Designing a minibinder against a bacterial DUF1858 domain-containing protein

This site on a bacterial DUF1858 domain-containing protein poses a mixed chemical problem. Leucine, valine, phenylalanine and cysteine side chains share the surface with charged and polar groups, so a binder has to cover nonpolar atoms while leaving polar ones either a partner or access to water.

The target sequence is: MSQNAPACIDSRMTVLDIVSCHRATEAVFKAWDRRAGACICCQALFDPLWQVADRYGLDLDRLVAELNAAARLPGAPERADGSGIPIDPRPREKQHGCK

The starting design, a helical 68-residue minibinder, is: PSREEVARILRSNPKLAPIRAAVMNRAMGYPPNAPVEDVSEEEMVEALRRIEREGLFEKIARLAASYN

Co-folded model of the target and the binder:
């Protein structure tokens, strides 16, 4: 479980922080509502992800990974239109970039 | 965007019902799972005023505006 990907979402961010910055992550939370047995955005909007995972018995690492994947979808280079250039085209081996 | 504008967006878009419920329960001190129905514009504006004192209004406003 390395952090070598350009992961801008971590477990200390609140649900609100995440969905306000990355609209696509809302769908991830909606899909995870079934696992939680509750509406995460309704009940935990102001809570950090580690609290959400603890409260609803969710796999925190998997949730964080799926949120980061969803946040990257608009920037994924699936299309050759030139605007799909990744913001950070190379991972930083020293891990000093994303704070 | 003004508190009245954000309140109108939160009240009018059914896709924002989860956000509306979260804001109301937080602002009023209710349990996070408390049911929320029929929120008047005046009630929503008051809730947003309380949210603003917690420093959370800008994020709520950004989220609401992205739906409008």
């Amino acid at each position: 479980m390395s952090q070598n990907a350009p992961a801008c979402i971590d477990s200390r961010m609140t649900v609100l922080d995440i969905v306000s910055c990355h609209r696509a992550t809302e769908a991830v939370f909606k899909a995870w509502d079934r696992r939680a047995g509750a509406c995460i955005c309704c009940q935990a909007l102001f809570d950090p992800l580690w609290q959400v995972a603890d409260r609803y018995g969710l796999d925190l690492d998997r949730l964080v990974a799926e949120l980061n994947a969803a946040a990257r979808l608009p920037g994924a280079p699936e299309r050759a239109d030139g605007s799909g250039i990744p913001i950070d085209p190379r991972p930083r081996e020293k891990q000093h970039g994303c704070k | 965007p003004s508190r009245e504008e954000v309140a109108r967006i939160l009240r009018s878009n059914p896709k924002l019902a989860p956000i509306r419920a979260a804001v109301m329960n937080r602002a009023m001190g209710y349990p996070p799972n408390a049911p929320v129905e029929d929120v008047s514009e005046e009630e929503m504006v008051e809730a947003l005023r309380r949210i603003e004192r917690e420093g959370l209004f800008e994020k709520i406003a950004r989220l609401a505006a992205s739906y409008n």

All structures and binding outcomes here are computed, and none has been tested experimentally. Each variant is made from the baseline, the best design up to that point, and substitutions always refer to the binder.

The first variant is p.Arg26Gln + p.Lys59Ile. Binder Arg26, in helix 2, rests against target Phe46, while binder Lys59, in helix 4, touches target Leu16 and forms a salt bridge with target Asp17. The variant is predicted to underperform the baseline. Gln26 still meets Phe46 and Ile59 meets target Leu16 and Val19, but the salt bridge is gone and the binder shifts, taking its Ile19 and Ala22 away from target Leu45. The lost charge pair may contribute, though the substitutions cannot be separated.

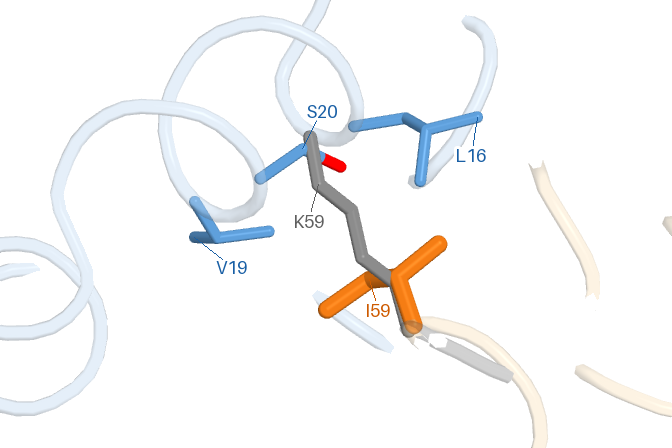
p.Lys59Ile near target Leu16, Val19 and Ser20, with the old binder overlaid on the new pose, the old side chain gray, the new one orange and target residues blue. Each close-up shows one of several predicted models, with close polar atoms joined by dashes; the text follows the consensus of the predictions, so the two can differ.

Variant p.Arg53Ala trims a helix 3 residue that has no steady contact with the target. It is predicted to leave binding about unchanged, and the baseline stays. Alanine makes no steady contact either, suggesting that this side chain matters little to the interface.

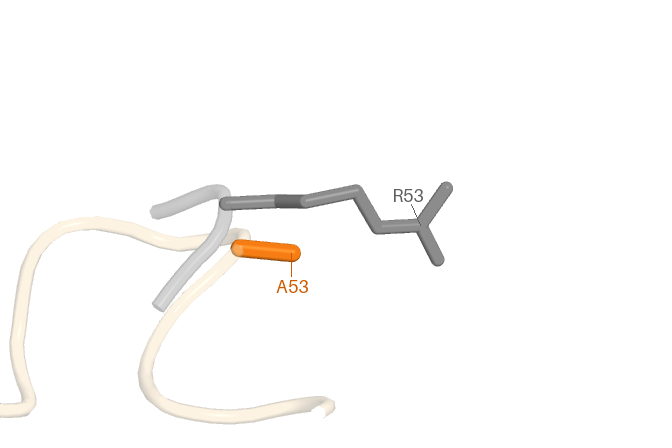
p.Arg53Ala, with no target residue near enough to draw.

Variant p.Arg26Leu changes only the arginine lying against target Phe46. The prediction is a loss for binding. Leucine still touches the ring, so the contacts do not explain the result; arginine's length or charged tip may offer something that leucine lacks.

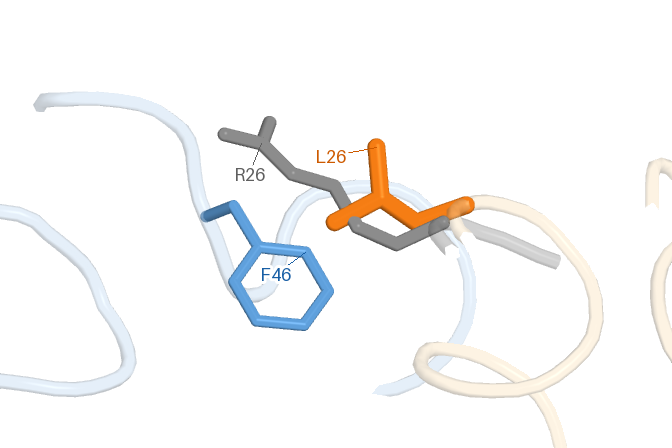
p.Arg26Leu beside target Phe46.

In p.Ala22Leu + p.Leu63Tyr, the original helix 2 alanine touches target Cys42 and Leu45, and the helix 4 leucine touches target Val19 and Ser20. The pair makes for a worse predicted binder. Leu22 keeps alanine's partners, while Tyr63 reaches target Leu16, Val19 and Leu45 and hydrogen-bonds to target Glu26. Binder Arg62 gains a hydrogen bond to the backbone of target Ser20, but binder Pro32 leaves target Gln43 and binder Tyr67 leaves target Arg23. The added bulk may disturb neighboring contacts.

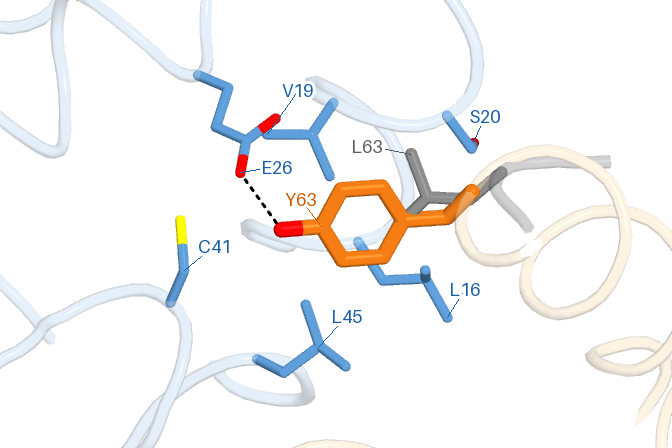
p.Leu63Tyr among target Leu16, Val19, Ser20, Glu26, Cys41 and Leu45.

Variant p.Ile60Trp + p.Tyr67His alters helix 4, where Ile60 contacts target Leu16 and Phe46, and Tyr67 lies against target Arg23 and hydrogen-bonds to target Glu26. Computed binding is far weaker. The binder cannot be placed reliably, so its new contacts are unknown. Crowding by tryptophan and the shorter reach of histidine are both possible causes.

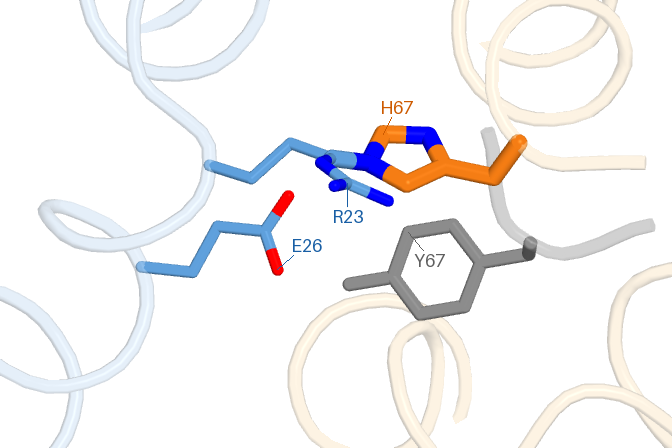
p.Tyr67His with target Arg23 and Glu26.

Variant p.Ala65Leu enlarges a helix 4 residue with no consistent target contact. It is predicted to outperform the baseline and is carried forward. Leu65 also lacks a steady target partner, so the contacts leave the gain unexplained. An effect on the binder's own fold is conceivable.

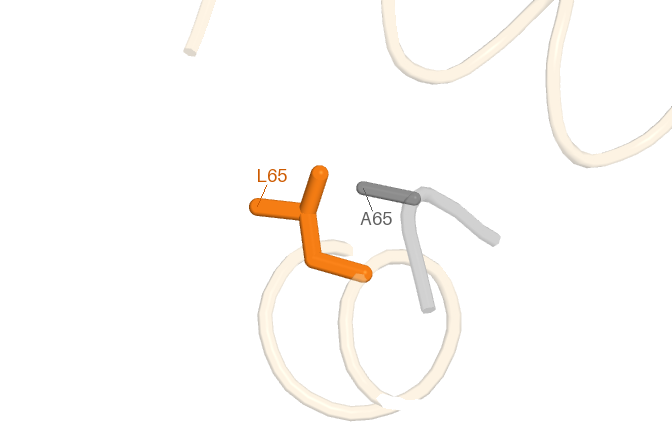
p.Ala65Leu, with no target residue within drawing range.

Variant p.Ala22Met lengthens the small side chain facing target Cys42 and Leu45. It is predicted to weaken binding. Methionine touches the whole target stretch from Cys42 to Phe46, yet binder Pro18 loses target Cys39 and binder Asn33 loses target Gln43. A longer side chain here probably gains its own contacts at the expense of the surrounding fit.

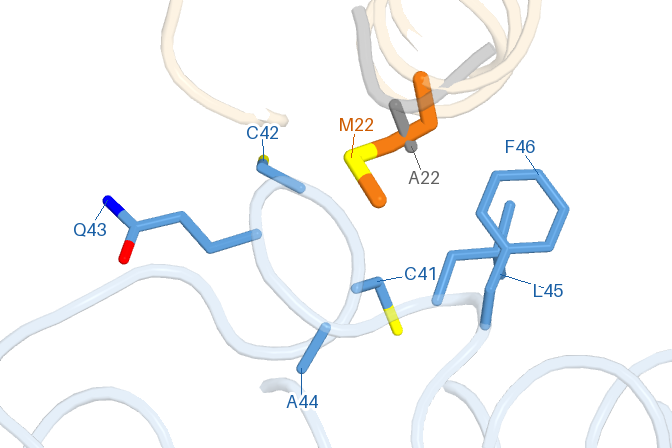
p.Ala22Met against target residues Cys41 through Phe46.

Variant p.Asn33Asp + p.Ala64Val changes a loop residue touching target Gln43 and a helix 4 residue without steady target contact. The prediction is a gain for binding, and both substitutions join the baseline. Asp33 still touches Gln43, and Val64 acquires no steady partner. The added negative charge or altered packing within the binder might help, but the contacts give no explanation and neither substitution can be credited alone.

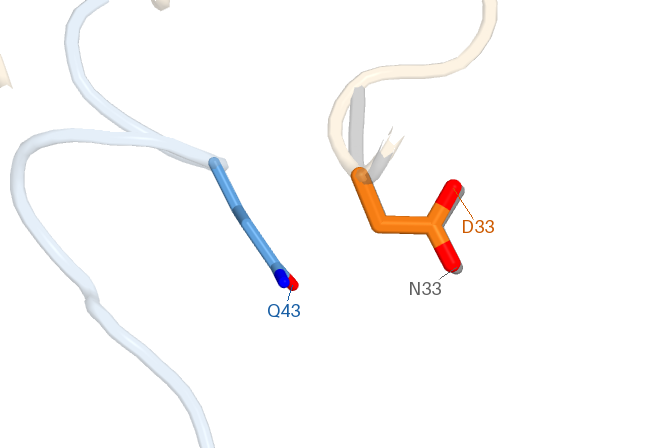
p.Asn33Asp next to target Gln43.

Variant p.Ala22Ile + p.Tyr67Asn replaces the alanine against target Cys42 and Leu45 and the tyrosine engaging target Arg23 and Glu26. This makes for a far worse predicted binder, with no dependable model of the complex. Isoleucine may be too bulky for its position, and asparagine may be too short to take over tyrosine's interactions.

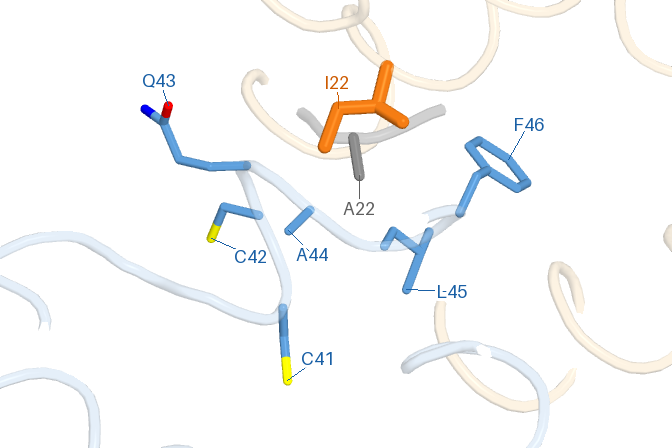
p.Ala22Ile with the target segment from Cys41 to Phe46.

Variant p.Leu56Ile swaps a helix 4 leucine that contacts target Phe46 for its isomer. Computed binding is much weaker. Ile56 only grazes target Leu16 and Phe46, and binder Ile60 loses its contact with Phe46. Since size and hydrophobicity hardly change, shape is the likely cause: isoleucine branches at the beta carbon, next to the backbone, and may fit poorly here.

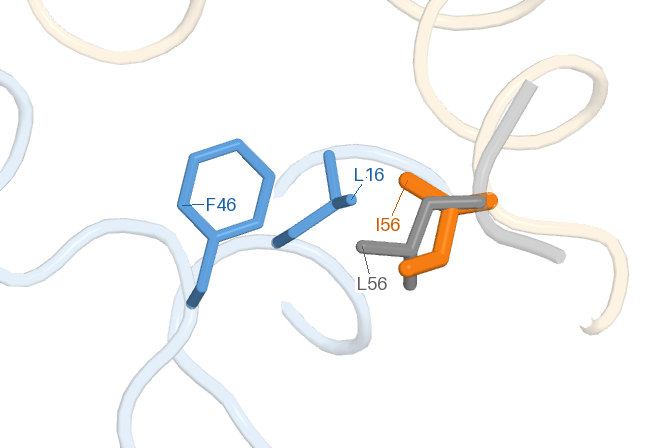
p.Leu56Ile near target Leu16 and Phe46.

In p.Lys59Tyr + p.Ile60Leu, the original lysine pairs with target Asp17, the isoleucine touches target Phe46, and both touch target Leu16. The variant is predicted to underperform the baseline by a wide margin. No trustworthy binding arrangement emerges. Tyrosine cannot supply the positive charge of the salt bridge, a plausible cost, although the leucine may also contribute.

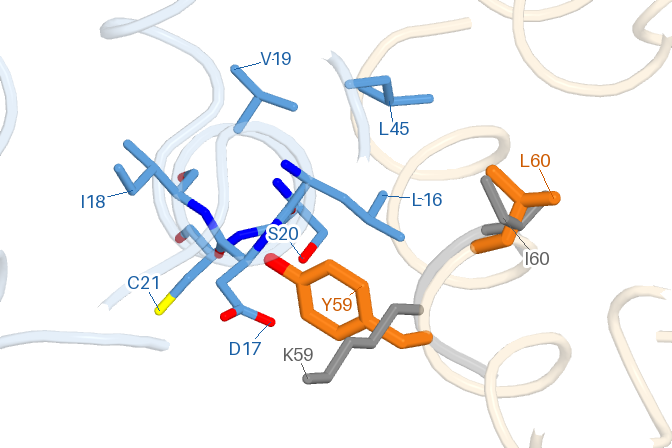
p.Lys59Tyr + p.Ile60Leu overlaid on the earlier design's pose, with target Leu16 through Cys21 and Leu45.

Variant p.Ile60Leu + p.Arg62Val replaces the isoleucine against target Leu16 and Phe46 and a helix 4 arginine that, in this baseline, hydrogen-bonds to the backbone of target Ser20. Binding is predicted to stay about the same, and neither substitution is kept. Leu60 brushes target Leu16 and Leu45, Val62 touches Ser20 without the hydrogen bond, and binder Asp33 loses target Gln43. Leucine is tolerated in this pairing, which casts suspicion on the tyrosine in the preceding variant.

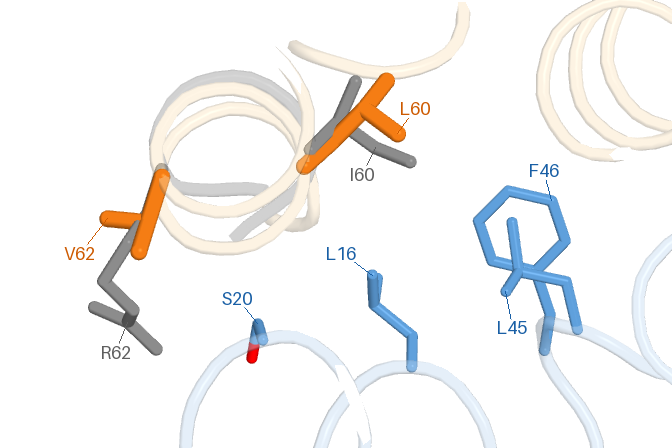
p.Ile60Leu + p.Arg62Val with target Leu16, Ser20, Leu45 and Phe46.

Variant p.Leu56Asn + p.Asn68Gln changes the leucine on target Phe46 and the binder's terminal residue, which has no steady target contact. The prediction is a gain for binding, and both substitutions enter the baseline. Asn56 contacts target Leu16 as well as Phe46, Gln68 finds no steady partner, and binder Asp33 loses target Gln43. Like leucine, asparagine branches at the gamma carbon, so its shape may suit the position despite its polarity. Its contribution is not isolated, however.

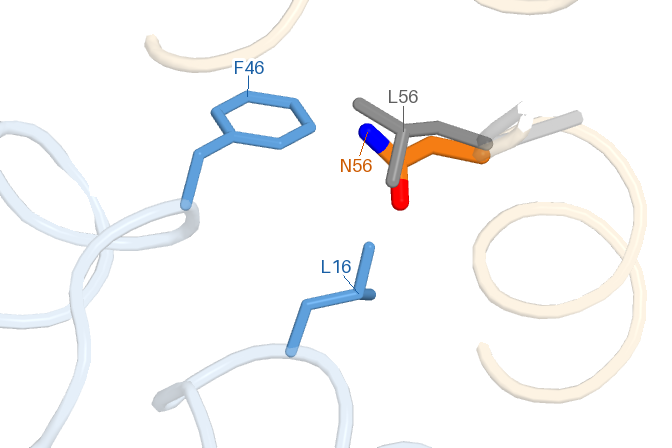
p.Leu56Asn beside target Leu16 and Phe46.

Variant p.Arg26Trp + p.Ile60Tyr puts aromatic rings in place of two residues touching target Phe46, with Ile60 also touching target Leu16. It makes for a worse predicted binder. Trp26 stays on Phe46 and binder Val23 joins it, but Tyr60 trades Phe46 for target Leu45, and binder Arg62 loses its hydrogen bond to target Ser20. The larger rings may change how helix 4 sits.

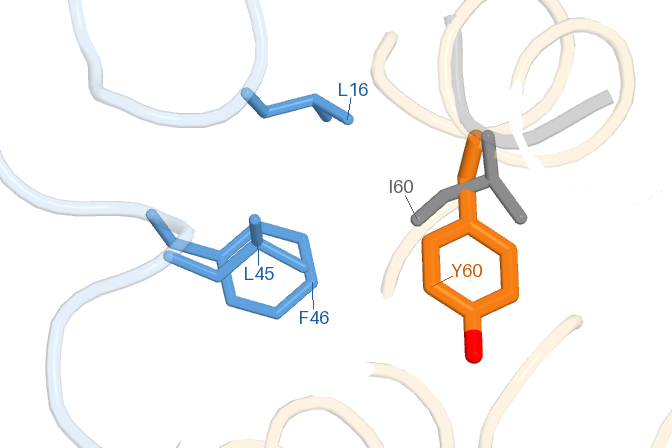
p.Ile60Tyr among target Leu16, Leu45 and Phe46.

Variant p.Arg26Lys + p.Arg62Lys replaces the arginines that meet target Phe46 and the backbone of target Ser20, respectively. Computed binding is weaker. Each lysine touches the same target residue, but the Ser20 hydrogen bond disappears. Because charge is conserved, arginine's reach or flat guanidinium group probably matters at one or both positions.

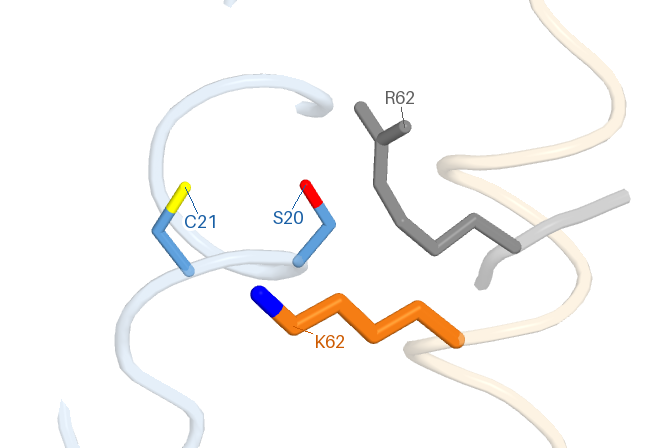
p.Arg62Lys near target Ser20 and Cys21.

In p.Ala22Ser + p.Asn56Val, the original alanine contacts target Cys42 and Leu45, and the asparagine contacts target Leu16 and Phe46. The variant is predicted to fall far below the baseline. Ser22 keeps Leu45 and hydrogen-bonds to the backbone of target Cys41 and Cys42, while Val56 keeps asparagine's partners, so the contacts do not account for the drop. Valine shares isoleucine's beta branching, and burying a serine hydroxyl costs it hydration; either could be responsible.

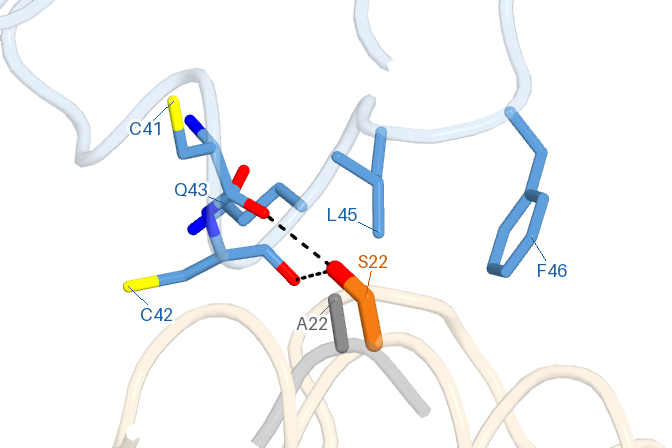
p.Ala22Ser with target Cys41, Cys42, Gln43, Leu45 and Phe46.

Variant p.Ala34Ile + p.Arg62Lys changes a loop alanine lacking steady target contact and the arginine bonded to the backbone of target Ser20. It is predicted to weaken binding. Ile34 gains no steady partner, Lys62 touches Ser20 without a hydrogen bond, and binder Pro18 picks up target Cys39. The Val62 variant also lacks that bond and holds level, so its loss is an incomplete explanation. Lysine itself or the loop change may be unfavorable.

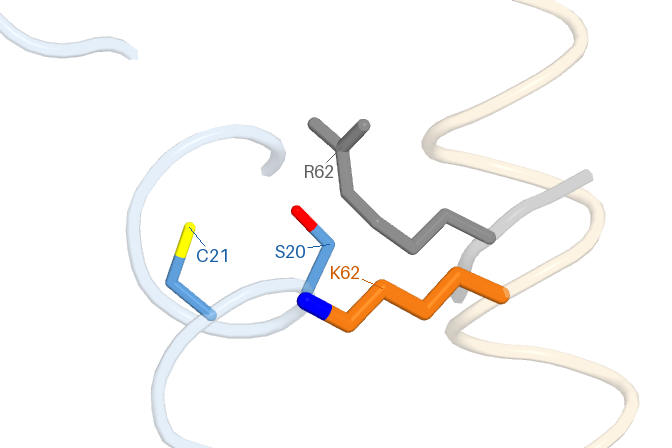
p.Arg62Lys alongside target Ser20 and Cys21.

The best design overall is p.Asn33Asp + p.Leu56Asn + p.Ala64Val + p.Ala65Leu + p.Asn68Gln. It is predicted to bind far better than the starting design, and its interface is modeled with confidence.

Its sequence is: PSREEVARILRSNPKLAPIRAAVMNRAMGYPPDAPVEDVSEEEMVEALRRIEREGNFEKIARLVLSYQ

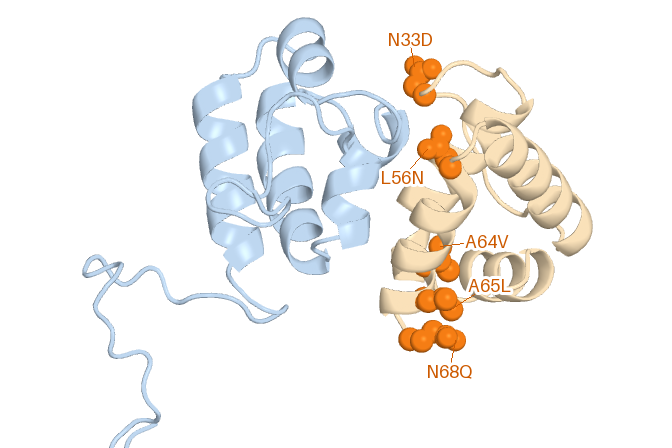
The final complex, with the target pale blue, the binder pale orange and side chains that differ from the start as orange spheres.

The predictions favor a binder that covers the target's nonpolar residues with closely fitting side chains. In binder helix 2, Pro18, Ile19 and a small Ala22 cover target Cys42 and Leu45, and the long Arg26 lies against target Phe46. Binder Ile51 also meets Phe46, and binder Pro32 touches target Gln43. In helix 4, the preferred residues are a gamma-branched asparagine or leucine at 56 and a medium aliphatic side chain at 60, near target Leu16 and Phe46, with leucine at 63 against target Val19 and Ser20.

The favored polar contacts also come from helix 4: binder Lys59 with target Asp17, binder Arg62 with the target Ser20 backbone, the binder Ser66 backbone with target Arg23, and binder Tyr67 with target Glu26. Away from direct contact, the predictions favor binder Leu65, the only retained substitution tested alone, and Val64 in combination with Asp33.

The predictions disfavor enlarging binder Ala22, replacing Arg26 and beta branching at 56. On the weaker evidence of paired substitutions, they also disfavor replacing binder Lys59 or Tyr67, lysine at 62, and aromatic bulk at 60 or 63. Additional contacts alone are a poor guide to predicted binding at this site.